# Minibinder edits against a FliN-like flagellar motor switch protein

The target is a bacterial flagellar motor switch protein FliN-like C-terminal domain-containing protein.

Target sequence: MNEEGVVEEKASRGLNENLAQLTRVPVEVTVELGRSDRTIGEILELGSGSLIELESIVGEPVDLLVNGHFFAKGEVIAIEEETYGLRITSIISEDDKLNRLSEMFQ

Starting binder: SPKYSPEQRLLFIYLFIDVALKMKGLAETKVEVKPIPGGYLVLAESEEALEVLKKTFKEKGAKNFRFRLMTEEERN

Computed backbone of the complex, before any changes:
């Protein structure tokens, strides 16, 4: 807490005060590269070198899911050539956020 | 077994409320959510916020929510 600046974060104290008490509640974030529908027989025949074609298209944004629910689209990028990142290109509407959140608590 | 923990559900309820109030220009409204037998009690500091929340929860089909205005002590 910064002594000199503390006074005016309080101007937004409504819901922020209560959310601050919900520390360390995890949510699952998943980035889905693509999907494919296959039969169990096809899966059991997979081996090293096998190919599974996904429905997604190279270069198009992929889906970001929060607790299994669609939340955003983003571009897959390489961070320092070591890790993947996701640059968000679009997020669901505010009304869609309400729908997703209500599904999560009901 | 429940899909989400009680803490996760409470978080989702607070986030839902945050989004709903921001959409109506009421983002700085004080709100508290308390678990009660069979559901949740939502406390809001103003009638305007309370009305928005009642309508929004109903529109999204949320059940087992009760609503009331905060008392003077609860607002302070």
């Amino acid at each position: 807490m910064n002594e000199e600046g503390v006074v005016e974060e309080k101007a937004s104290r409504g819901l922020n005060e209560n959310l601050a008490q919900l520390t360390r509640v995890p949510v699952e974030v998943t980035v889905e590269l693509g999907r494919s529908d296959r039969t169990i027989g096809e899966i059991l025949e997979l081996g090293s070198g096998s190919l599974i074609e996904l429905e997604s298209i190279v270069g198009e944004p992929v889906d970001l899911l929060v607790n299994g629910h669609f939340f955003a689209k983003g571009e897959v990028i390489a961070i320092e050539e070591e890790t993947y990142g996701l640059r968000i290109t679009s997020i669901i509407s505010e009304d869609d956020k309400l729908n997703r959140l209500s599904e999560m608590f009901q | 077994s429940p899909k989400y923990s009680p803490e996760q559900r409470l978080l989702f309820i607070y986030l839902f409320i945050d989004v709903a109030l921001k959409m109506k220009g009421l983002a700085e409204t004080k709100v508290e959510v308390k678990p009660i037998p069979g559901g949740y009690l939502v406390l809001a500091e103003s009638e305007e916020a309370l009305e928005v929340l009642k309508k929004t929860f109903k529109e999204k089909g949320a059940k087992n929510f009760r609503f009331r205005l905060m008392t003077e002590e609860e607002r302070n």

Every structure and binding outcome here is predicted from a modeled interface, not measured.

1. The first candidate carries I17->Y in the binder's first helix, where I17 rests against target L15. Predicted binding is far weaker than for the starting design, which remains the baseline. The candidate cannot be placed reliably on the target, so there are no new contacts to inspect. A tyrosine ring may be too bulky for the space beside L15.

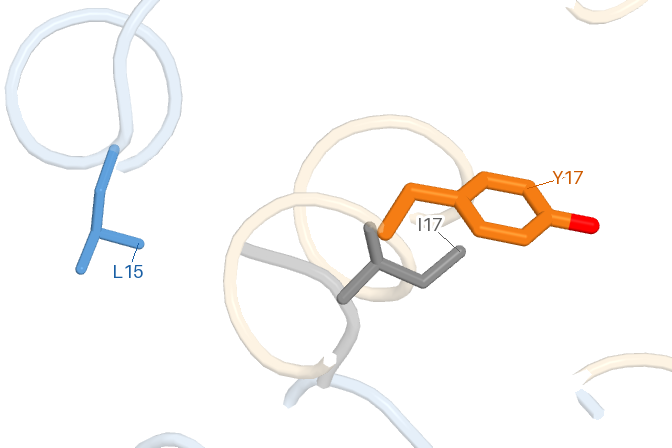
I17->Y beside target L15, with the old side chain gray, the new one orange and target residues blue. Each close-up shows one of several predicted models, with close polar atoms joined by dashes; a bond that most other predictions lack is treated as absent in the text.

2. D18->Y and K22->R both alter the first helix, where D18 touches target L15 and K22 has no lasting partner. Predicted binding is about the same, and neither edit is kept. Y18 spans target L15 and L19, and binder K30 meets target R13. R22 forms a salt bridge with target E94 but sits near target K97, whose like charge may offset the benefit.

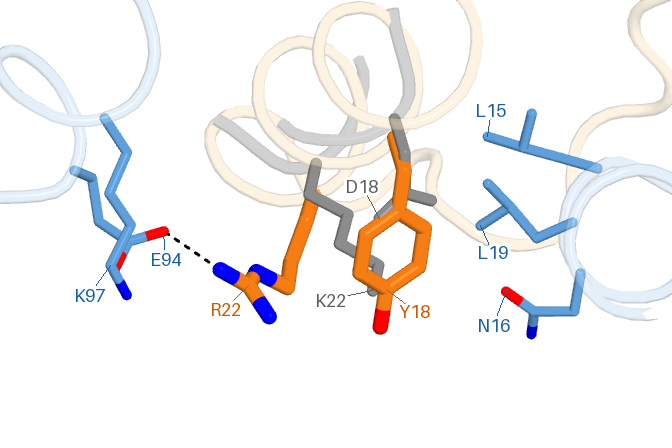
D18->Y and K22->R with target L15, N16, L19, E94 and K97.

3. K22->R is tried alone, replacing a lysine that makes no steady contact with the target. There is no appreciable predicted gain or loss, so the baseline stands. The arginine also finds no lasting partner here, consistent with one exposed positive side chain standing in for another.

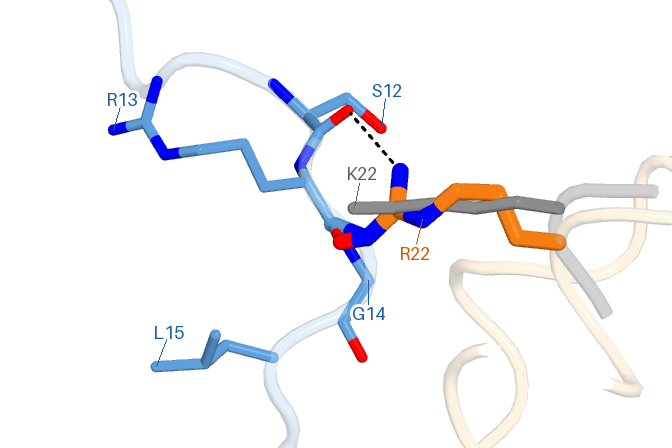
K22->R with target S12, R13, G14 and L15.

4. D18->Y is tried alone, replacing the aspartate that lies against target L15. The candidate is a comparable predicted binder and is set aside. The ring reaches target L19 as well as L15, but covering more of these leucines apparently brings no net benefit.

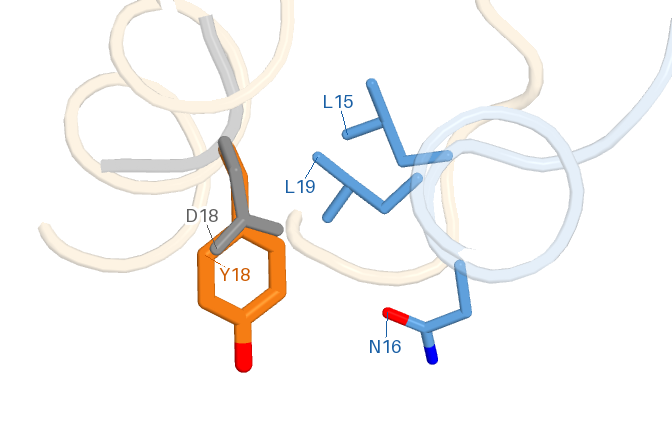
D18->Y with target L15, N16 and L19.

5. D18->Y, beside target L15, is paired with E73->D, at a binder loop position with no steady target contact. Predicted binding stays level, and the baseline is unchanged. Y18 again covers target L15 and L19, while D73 remains unengaged. Binder Y4 loses its hydrogen bond to the backbone of target N67 at no evident cost.

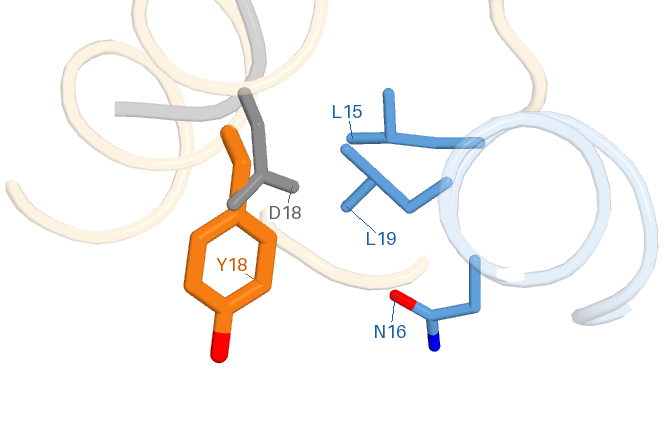
D18->Y near target L15, N16 and L19.

6. This candidate combines F16->E with G61->Q. F16, in the first helix, nestles among target L98, L101, S102 and F105, while loop residue G61 only grazes target Q106. The pair brings a large predicted loss and is dropped. No dependable bound arrangement emerges. Putting a charge into a mostly hydrophobic patch is the likely cause, although the edits are not tested separately.

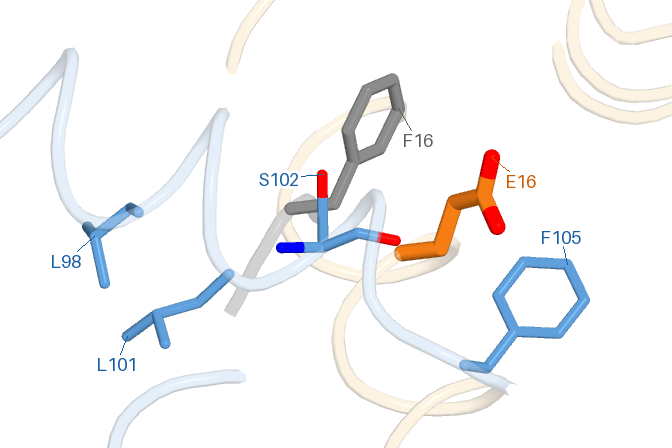
F16->E with target L98, L101, S102 and F105.

7. L10->I and K60->V come together. L10, in the first helix, touches target L22. K60, in the second, forms a salt bridge with target D95, lies along L98 and N99, and hydrogen-bonds to N99. Predicted binding is weaker, so the baseline holds. I10 loses target L22, and binder F12 loses target L101. V60 instead touches target S102 and makes a backbone hydrogen bond with Q106. Valine lacks lysine's reach and charge, and isoleucine branches differently from leucine, so either edit could be responsible.

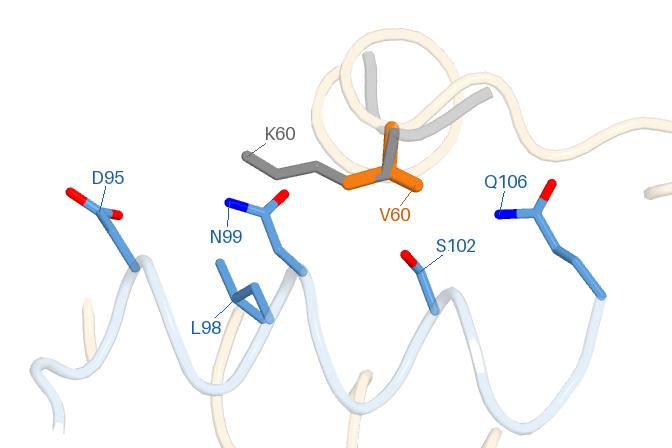
K60->V with target D95, L98, N99, S102 and Q106.

8. Y4->T and K63->N change two binder loops. Y4 lies against target N67 and M104 and hydrogen-bonds to the N67 backbone, while K63 just brushes target Q106. The candidate is a better predicted binder and becomes the baseline. T4 only skims the tyrosine's former partners, and N63 has no steady contact. However, binder E7 now meets target V25, binder Q8 hydrogen-bonds to target N67, and binder R9 to the backbone of target F105. A smaller residue at position 4 may let the first helix settle better, but this candidate cannot separate the two edits.

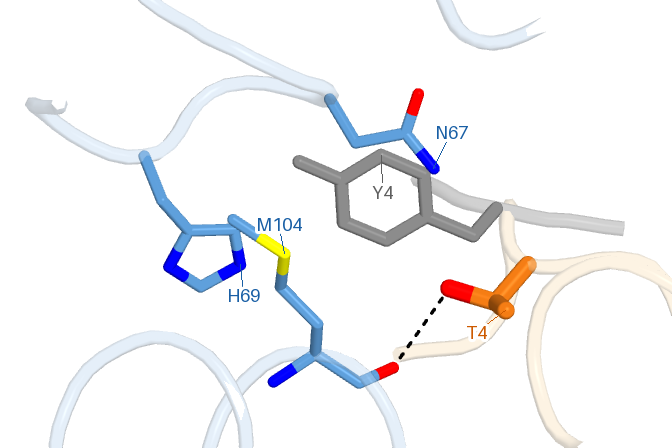
Y4->T with target N67, H69 and M104.

9. D18->Y and K22->R return on the new baseline, where D18 touches target L15 and L19 and K22 is still unpaired. The edits are predicted to destabilize the complex and are not kept. Y18 touches the same leucines, R22 pairs with target E94 close to the positive K97, and binder V19 loses contact with E94. Since aspartate already reaches L19, tyrosine may now add bulk with little to offer in return.

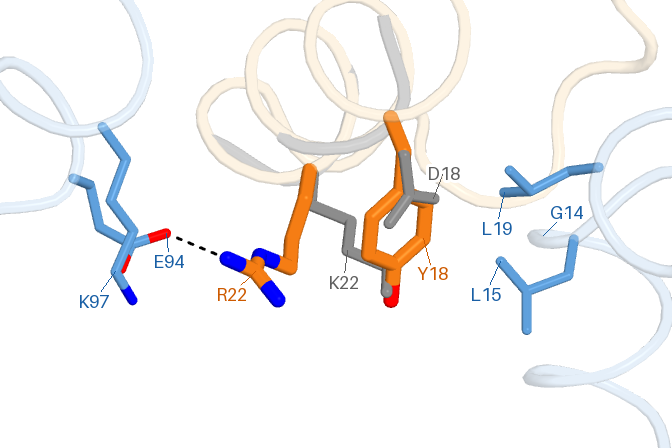
D18->Y and K22->R with target G14, L15, L19, E94 and K97, the old binder superimposed on the new placement.

10. T4->Y restores the original tyrosine while retaining binder N63, replacing a threonine that makes only glancing contact with target N67 and M104. The result is a predicted loss, so T4 stays. Y4 leans on both residues again, but the contacts that binder E7, Q8 and R9 gained in candidate 8 disappear. This points to threonine as the source of that gain, and suggests that the ring makes its own contacts at the helix's expense.

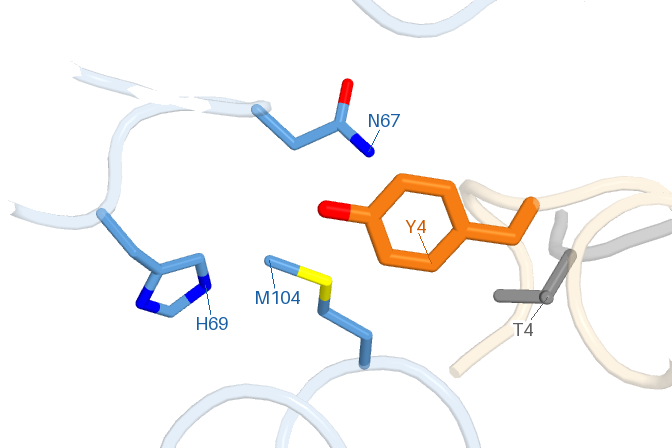
T4->Y with target N67, H69 and M104.

11. K22->R is tested alone on this baseline, whose lysine has no stable target partner. Predicted binding is essentially unchanged, and K22 remains. R22 forms a salt bridge with target E94, perhaps too exposed to water to matter. The loss in candidate 9 therefore seems to come from D18->Y or from the combination.

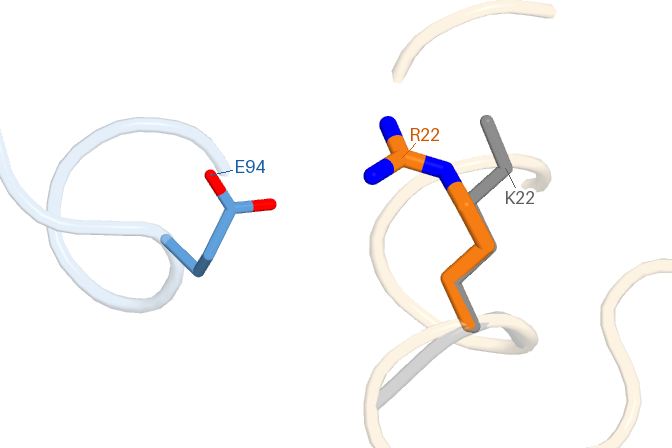
K22->R with target E94.

12. F16->Y adds a hydroxyl to the ring seated among target L98, L101, S102 and F105. Predicted binding is much weaker, and the edit is discarded. Y16 keeps L98 and S102 but loses L101 and F105. Binder F57 also loses target F105, and the hydrogen bonds from binder Q8 to target N67 and binder K60 to target Q106 vanish. The site probably cannot accommodate a buried polar group, which would also fit the result with glutamate.

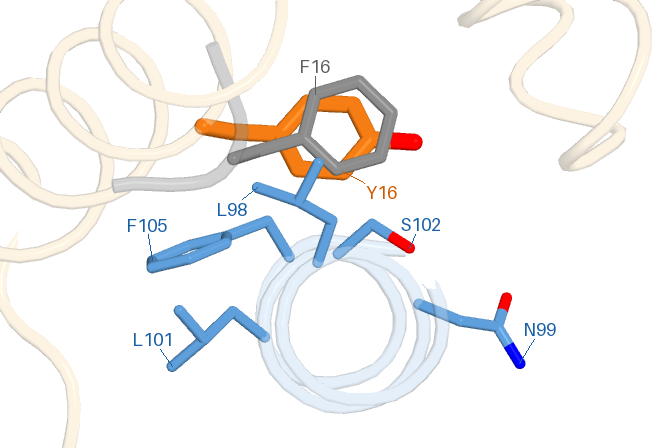
F16->Y with target L98, N99, L101, S102 and F105.

13. D18->R reverses the charge of the residue next to target L15 and L19. This candidate is a far poorer predicted binder, leaving the baseline in place. Its position on the target is too uncertain for contacts to explain the result. Tyrosine is tolerated here in the starting design, so positive charge is a likelier cause than size alone.

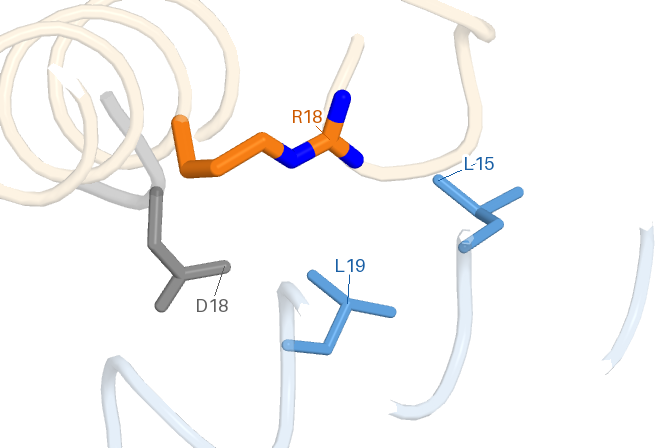
D18->R with target L15 and L19.

14. V31->D alters a binder loop residue that has only marginal contact with target L15 and N18. Predicted binding is stronger, and the candidate becomes the baseline. D31 makes backbone hydrogen bonds with target N16 and N18. Elsewhere, binder K60 settles back against target N99, while binder Q8 loses its hydrogen bond to target N67. A small polar residue plausibly suits this asparagine-bearing stretch better than valine does.

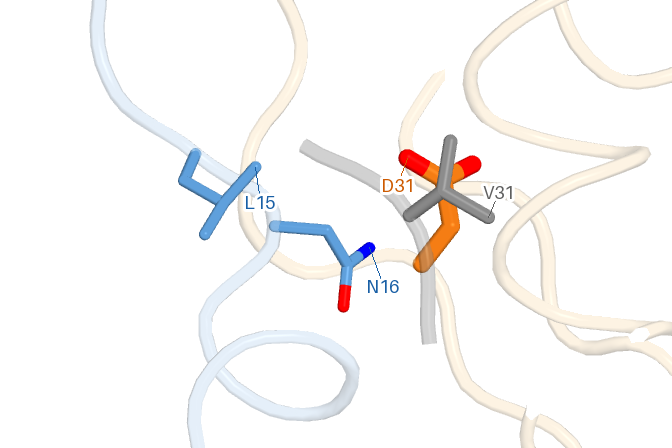
V31->D with target L15 and N16.

15. K60->M is combined with F65->L. K60 engages target D95, L98, N99 and Q106, and F65, on the binder's third strand, rests against target F105. The pair is predicted to destabilize the complex severely and is not carried forward. No trustworthy bound structure results. Methionine cannot form the salt bridge to D95 and leucine removes an aromatic partner for F105, but the share of each is unknown.

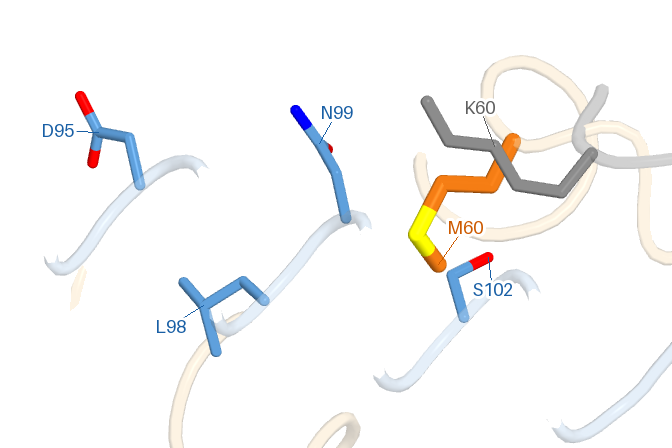
K60->M with target D95, L98, N99 and S102.

16. M23->R changes a first-helix residue that lies across target E94, D95 and L98. Predicted binding holds steady, so M23 is retained. R23 keeps L98 and forms a salt bridge with D95, and binder Q8 regains its hydrogen bond to target N67. However, binder K60 loses its own bridge to D95 and its packing against target N99, and binder V19 loses target E94. Arginine appears to take over an existing charge pair instead of adding one.

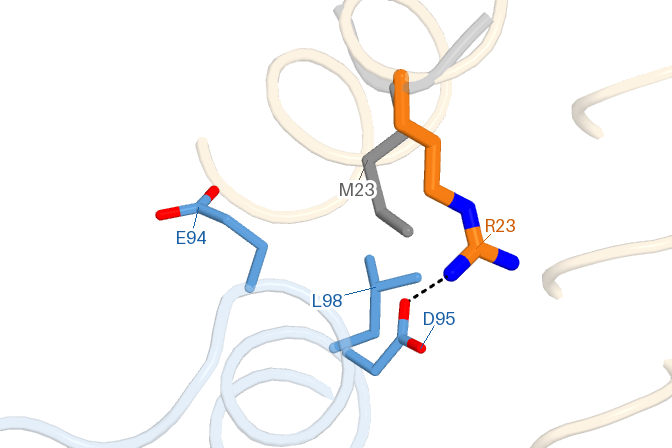
M23->R with target E94, D95 and L98.

The best design is candidate 14, which carries Y4->T, V31->D and K63->N. Its predicted binding is far stronger than that of the starting design, and its interface is modeled with confidence.

Final binder: SPKTSPEQRLLFIYLFIDVALKMKGLAETKDEVKPIPGGYLVLAESEEALEVLKKTFKEKGANNFRFRLMTEEERN

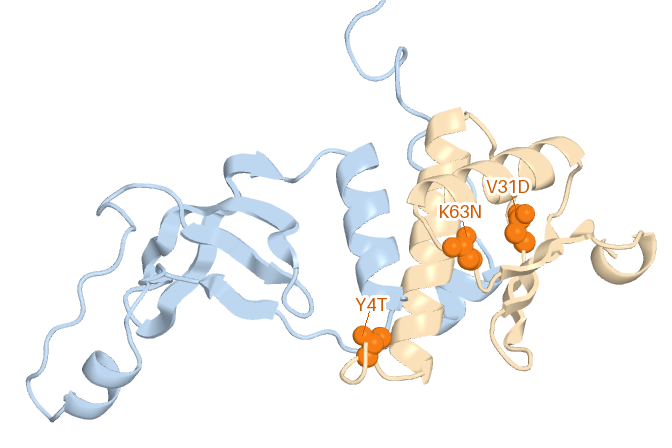
The whole final complex, with the target pale blue, the binder pale orange and side chains that differ from the start as orange spheres.

The predictions favor a binder built around a hydrophobic helix face. Binder L10, L11, Y14 and L15 together cover target L19, L22 and V25, while binder F12, I13 and F16 cover the patch formed by target L98, L101, M104 and F105. Position 16 favors phenylalanine, with even an added hydroxyl bringing a large predicted loss, and position 17 favors isoleucine over tyrosine. Binder F57 and F65 give target F105 further aromatic partners, and binder K60 pairs with target D95. L10, K60 and F65 look worth keeping, though that evidence comes from paired edits.

At the edges of the interface, the predictions favor small polar residues in the binder's loops: threonine at position 4 and aspartate at position 31. They argue against tyrosine at 4 or 17, polar groups at 16 and arginine at 18. New salt bridges from positions 22 and 23 bring no predicted gain, so an added contact is best judged together with the contacts it displaces.